# Fitting a minibinder to a Clostridium acetyltransferase

The binder covers a stretch of β-strands and adjoining loops on a Clostridium acetyltransferase, where exposed aromatic and aliphatic side chains lie among charged ones. All structures and binding outcomes here are predicted by computer, not measured at the bench.

Target sequence: MKIIEFNEEENSKNLNRILLGHLAERTHLKTRNESSISLAAFEEDNYIGGITAQKVFETCFVDLLAVEKKYQELGVGRKLILELENEVKRHGCKKIFLTTQDYQARRFYEKMGYSVVFELNDIPFKGTTRIFLIKGV

Starting binder, 70 residues: MSEKEEQLEAMAQVMLHIMQNGDLGGENASIFAALKGKLAEASIEELRKLAEKSPPEARAILEKMIELKS

A model of the two together, with the target as the first chain:
């Protein structure tokens, strides 16, 4: 497995494909956002997962994180987050934000040192909870 | 900084992130509105004190909220 910097537009396309089953939306956007971080994981030249984030001042917000189903439970997500954390430090960020609606993903992030800072109930729908987590770097 | 202040600061940071992404549709609109409502529950004095010690991404939102409440 190797994790490399990767073109943000292409990385987002692959992440959307994984998360939404080839329902990737391609808009007419320029990829000149220099505050973006975009990492992809490959196994023998096959894209197996990725992570994207945007830097806002000294804070990094993770937008997408996904790993192909057959490569899940092999530590790929953890490695992607660790490499993002290293990249964030190199960019002078001091904090990383994550959000999730999945309580199992919450526990995964907590084991990696993220802490819940707040939750929003009934977002987007009644009975759902969106959880926001942070980690200082 | 208190737990309440840490939460308010984080909410402001998330609001700025949503604004800068330019996508205020769907879930992001609901999140933004909910956070704006929670920040509006704080007093102008609480927001001002927090803004003075907050990083730029939080301060921008907190100062805007103070303006809107004035």
């Amino acid at each position: 497995m190797k994790i490399i910097e990767f073109n943000e537009e292409e990385n987002s396309k692959n992440l959307n494909r994984i998360l939404l089953g080839h329902l990737a939306e391609r808009t007419h956007l320029k990829t000149r956002n220099e505050s973006s971080i975009s990492l992809a994981a490959f196994e023998e030249d096959n894209y197996i997962g990725g992570i994207t984030a945007q830097k806002v001042f000294e804070t990094c917000f993770v937008d997408l994180l996904a790993v192909e189903k057959k490569y899940q439970e092999l530590g790929v997500g953890r490695k992607l987050i660790l490499e993002l954390e290293n990249e964030v430090k190199r960019h002078g960020c001091k904090k990383i934000f994550l959000t999730t609606q999945d309580y199992q993903a919450r526990r995964f992030y907590e084991k990696m040192g993220y802490s819940v800072v707040f939750e929003l109930n009934d977002i987007p729908f009644k009975g759902t909870t969106r959880i926001f987590l942070i980690k200082g770097v | 900084m208190s737990e309440k202040e840490e939460q308010l600061e984080a909410m402001a940071q998330v609001m700025l992130h949503i604004m800068q992404n330019g996508d205020l549709g769907g879930e992001n609109a609901s999140i933004f509105a909910a956070l704006k409502g929670k920040l509006a529950e704080a007093s102008i004095e609480e927001l001002r004190k927090l803004a003075e010690k907050s990083p730029p991404e939080a301060r921008a939102i907190l100062e805007k909220m103070i303006e809107l409440k004035s």

Each mutant carries substitutions in the binder and is compared with the reference, the best design so far.

## 1. How does the binder fare with asparagine 21 to serine, glutamate 27 to threonine and leucine 35 to aspartate?

Result: It ranks far worse and cannot be placed reliably on the target. In the reference, Glu27 pairs with target Arg130, while Leu35 lies against target Phe118 and Leu120. Removing that salt bridge or putting a charge among those nonpolar residues could each be costly, but the effects cannot be separated.

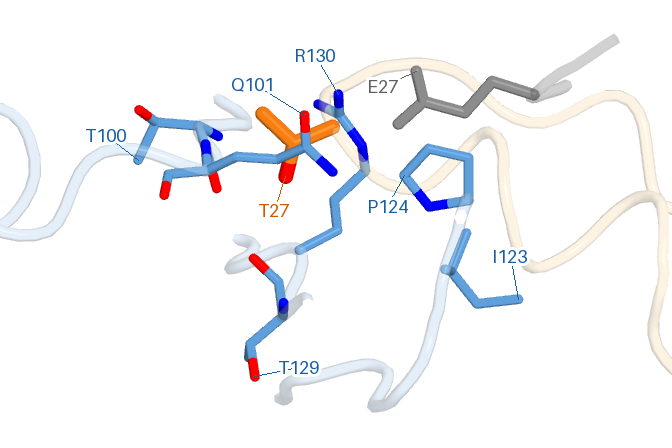
Glutamate 27 to threonine on the earlier pose, near target Pro124 and Arg130, with the old side chain gray, the new one orange and target residues blue. Each close-up shows one of several predicted models, with close polar atoms joined by dashes; the discussion ignores those that don't recur across predictions.

## 2. What about methionine 11 to phenylalanine, glutamine 20 to tyrosine and leucine 35 to phenylalanine?

Result: This mutant ranks far worse, with no dependable binding position. In the reference, Met11 and Leu35 both meet target Phe118, and Gln20 grazes target Val56. The added rings may crowd the interface.

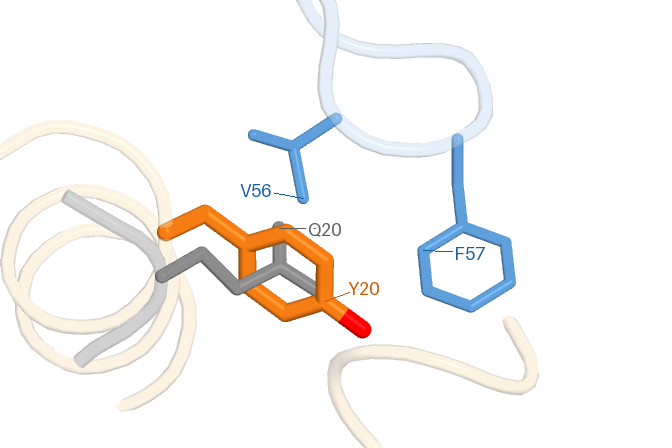
Glutamine 20 to tyrosine on the earlier pose, beside target Val56 and Phe57.

## 3. What does glutamate 27 to aspartate do?

Result: The ranking is about the same, so the reference stays. The shorter acid in helix 2 still touches target Pro124 and pairs with Arg130, suggesting that either length serves.

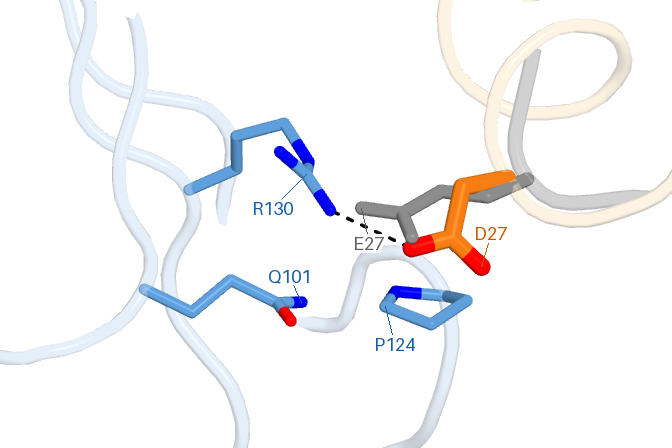
Glutamate 27 to aspartate, with target Pro124 and Arg130.

## 4. What follows from glutamine 20 to valine?

Result: The mutant ranks better and becomes the reference. Glutamine only brushes target Val56, whereas valine settles against it from helix 1. A compact nonpolar side chain probably suits this nonpolar neighbor.

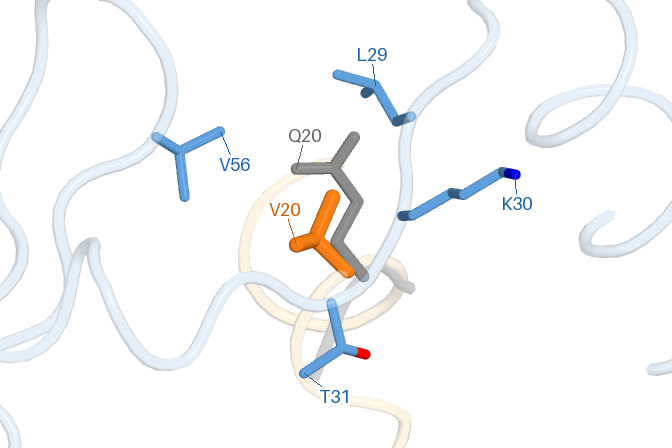
Glutamine 20 to valine, near target Leu29 and Val56.

## 5. How does alanine 10 to proline compare?

Result: It ranks worse. Proline keeps alanine's contacts with target Phe97, Val117 and Phe118, but binder Gln7 loses its hydrogen bond to the Val117 backbone. Proline lacks a backbone NH and may distort helix 1.

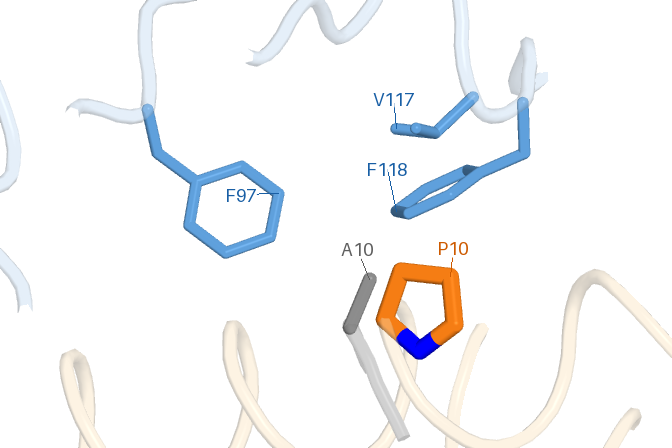
Alanine 10 to proline, with target Phe97, Val117 and Phe118.

## 6. What happens with valine 14 to isoleucine, leucine 24 to alanine and isoleucine 61 to methionine?

Result: Together they rank worse. Ile14 meets the same target phenylalanines as valine, while Ala24, in a loop, and Met61, in helix 4, make only glancing contact. Binder Ser30 loses target Ile123, but no single cause stands out.

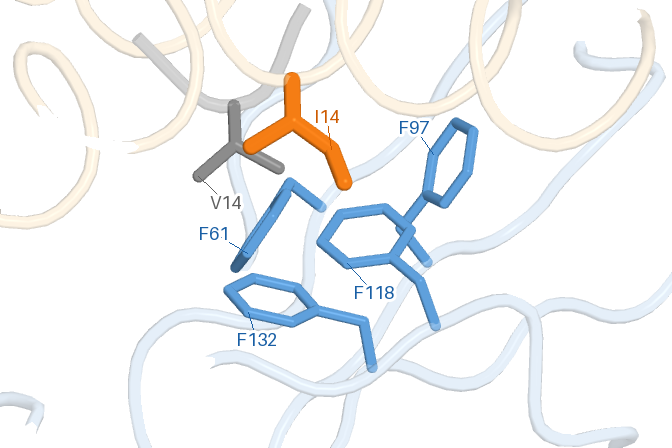
Valine 14 to isoleucine, among target Phe61, Phe97, Phe118 and Phe132.

## 7. What is the effect of alanine 10 to tyrosine?

Result: The design ranks worse. The ring additionally reaches target Ile134, but binder Glu9 loses its salt bridge to target Lys95 and binder Ile31 leaves target Leu120. Taken with the proline result, this suggests the site prefers a small, helix-friendly residue.

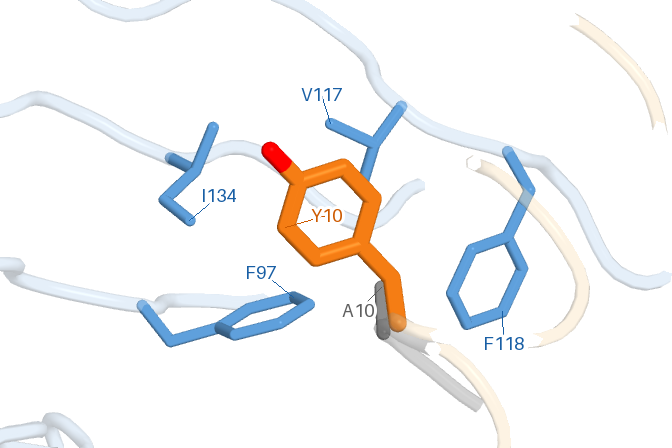
Alanine 10 to tyrosine, with target Phe97, Val117, Phe118 and Ile134.

## 8. What does isoleucine 61 to threonine do?

Result: This substitution ranks worse. Isoleucine only skims target Leu23, and threonine has no lasting target contact. So small a contact change explains little; the more polar residue may weaken the binder's own core.

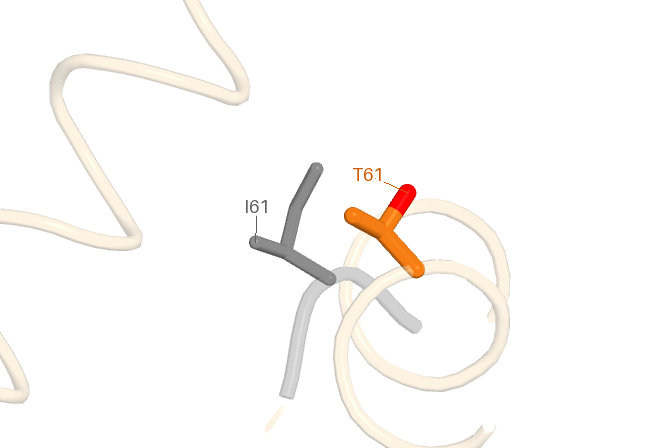
Isoleucine 61 to threonine, with no target residue close enough to draw.

## 9. How does methionine 11 to tryptophan fare?

Result: Tryptophan ranks worse. Both side chains rest against target Phe118 from helix 1, so the contacts leave the drop unexplained. Flexible methionine may simply fit more easily.

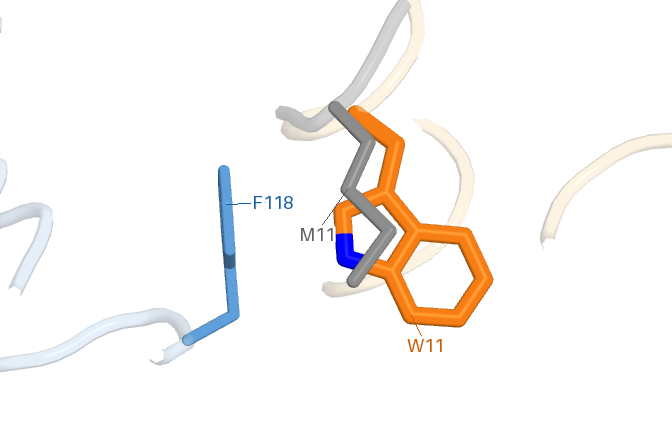
Methionine 11 to tryptophan, beside target Phe118.

## 10. What about glutamine 13 to aspartate, valine 14 to leucine and glutamate 27 to tyrosine?

Result: The combination ranks far worse. Asp13 trades contact with target Phe97 for a salt bridge to Lys95, and Leu14 keeps valine's aromatic neighbors. Tyr27 replaces the salt bridge to target Arg130 with a hydrogen bond, while binder Ile31 loses target Arg130 and Phe132. A disturbed helix 2 is one plausible cause.

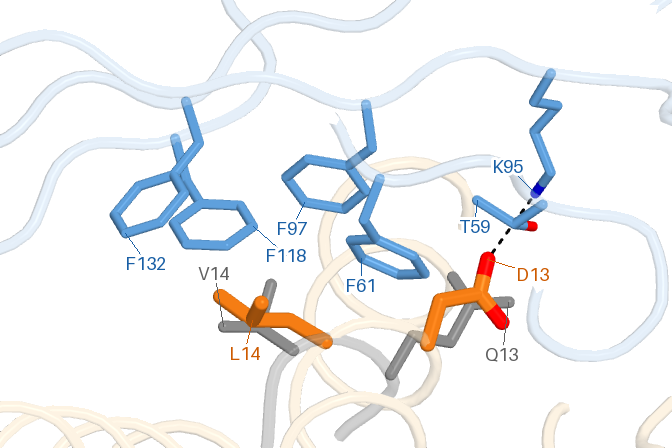
Valine 14 to leucine and glutamine 13 to aspartate, near target Lys95, Phe97 and Phe118.

## 11. What follows from asparagine 21 to threonine, serine 30 to glutamine and alanine 60 to isoleucine?

Result: This mutant ranks better, and all three substitutions enter the reference. Thr21 firms up a faint contact with target Gln54. Gln30 keeps serine's contact with target Ile123 and extends to Pro124, hydrogen-bonding to its backbone. Ile60 meets target Phe57, whereas alanine touched target Thr27. Any of these may contribute.

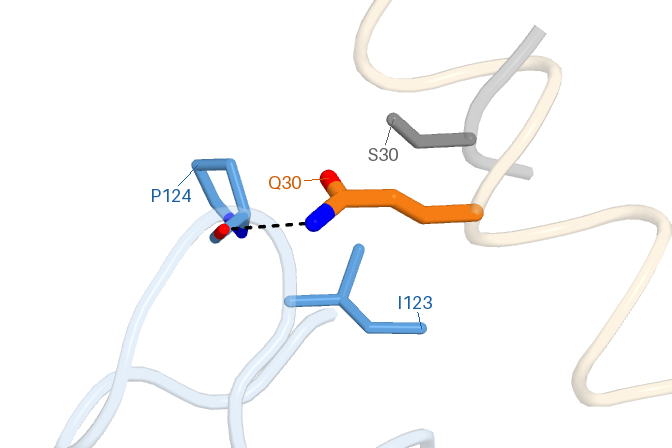
Serine 30 to glutamine, with target Ile123 and Pro124.

## 12. What happens with glutamate 6 to glutamine, glutamine 13 to aspartate and isoleucine 31 to asparagine?

Result: The set ranks worse. Position 6 loses a marginal contact, and Asp13 gains a salt bridge to target Lys95. Asn31 keeps target Leu120 but loses Phe132, and binder Gln30 lets go of target Pro124. Polar asparagine may suit this nonpolar patch poorly, though it is not tested alone.

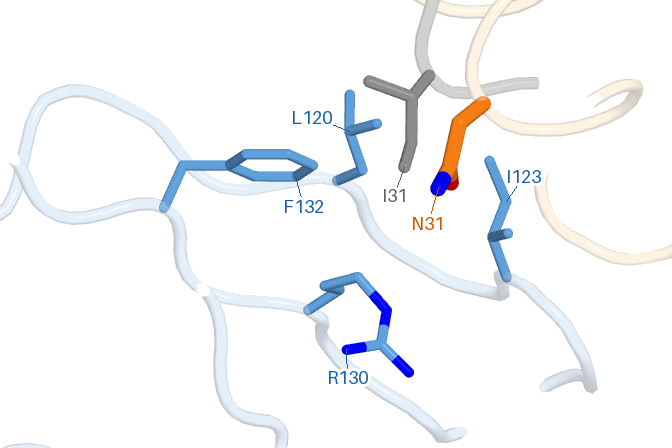
Isoleucine 31 to asparagine, near target Leu120 and Phe132.

## 13. What is the effect of methionine 19 to lysine?

Result: The ranking hardly moves, and the reference is kept. Methionine lies against target Leu20 and Leu23, while lysine only grazes target Arg26. Those leucine contacts appear dispensable.

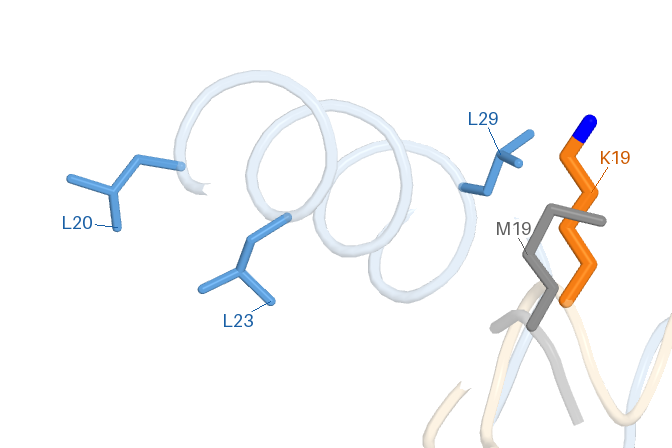
Methionine 19 to lysine, near target Leu20, Leu23 and Leu29.

## 14. How does glutamate 57 to serine compare?

Result: Serine ranks better and joins the reference. In helix 4, glutamate hydrogen-bonds to target Thr59 and the backbone there and at Glu58. Serine bonds to Glu58 and keeps contact with target Phe57, while binder Gln13 gains target Thr59 and a hydrogen bond to Lys95. Removing a negative charge beside Glu58 may relieve repulsion.

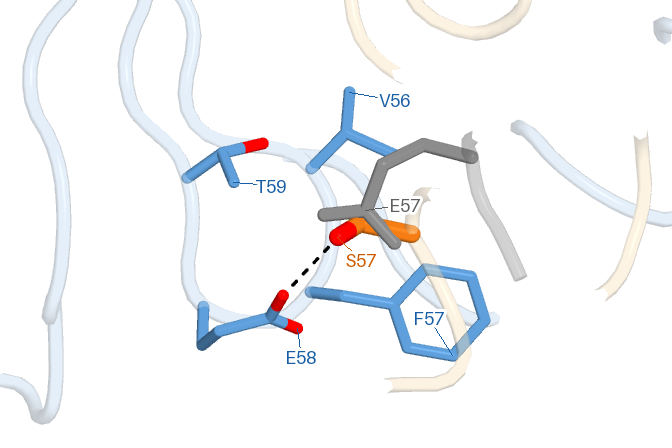
Glutamate 57 to serine, with target Phe57, Glu58 and Thr59.

## 15. What does glutamine 13 to tyrosine do?

Result: It ranks worse. Tyrosine still touches target Thr59 and Phe97, but leans on Lys95 without glutamine's hydrogen bond. Binder Glu9 also loses its salt bridge to that lysine, so the ring probably disrupts this polar network.

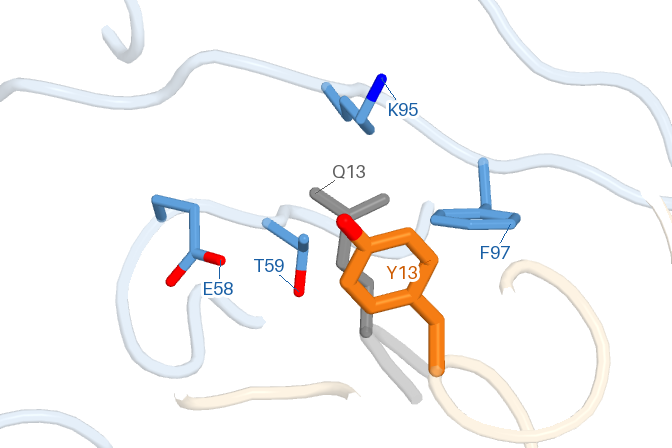
Glutamine 13 to tyrosine, with target Thr59, Lys95 and Phe97.

## 16. How does glutamate 9 to aspartate fare?

Result: The shorter acid ranks worse. It retains the salt bridge to target Lys95, but binder Gln13 loses both Lys95 and Thr59. Glutamate's reach may let the lysine serve both partners.

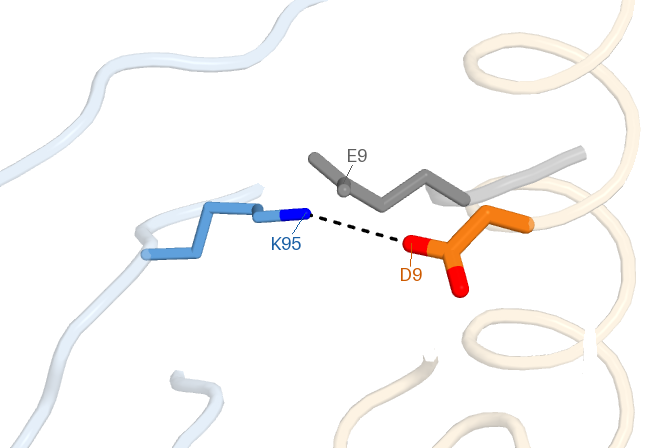
Glutamate 9 to aspartate, with target Lys95.

## What the target wants from a binder

The best design is mutant 14, carrying Val20, Thr21, Gln30, Ser57 and Ile60. It ranks far better than the start, and its predicted interface is confident.

Final binder: MSEKEEQLEAMAQVMLHIMVTGDLGGENAQIFAALKGKLAEASIEELRKLAEKSPPSARIILEKMIELKS

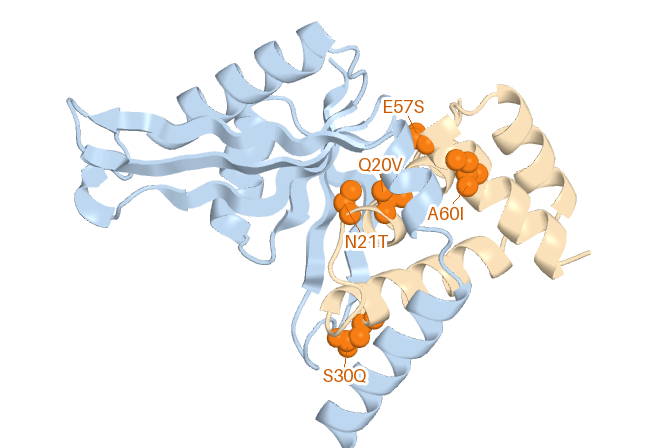
The final complex, with the target pale blue, the binder pale orange and the changed side chains as orange spheres.

The predictions favor modestly sized nonpolar side chains at the center. Binder Ala10, Met11 and Val14 cover the target's aromatic patch around Phe97 and Phe118, while binder Ile31 and Leu35 flank target Leu120. Binder Val20 suits target Val56.

Around this center, they favor glutamate at binder position 9 and glutamine at 13 for target Lys95, either acid at 27 for target Arg130, and small, neutral serine at 57 beside target Glu58. Binder Thr21, Gln30 and Ile60 are favored as a group.

The predictions argue against proline at binder position 10, aromatic rings at 10, 11 or 13, a shorter acid at 9 and threonine at 61. Polar residues at 31 or 35 also look risky, though that evidence comes only from combined substitutions.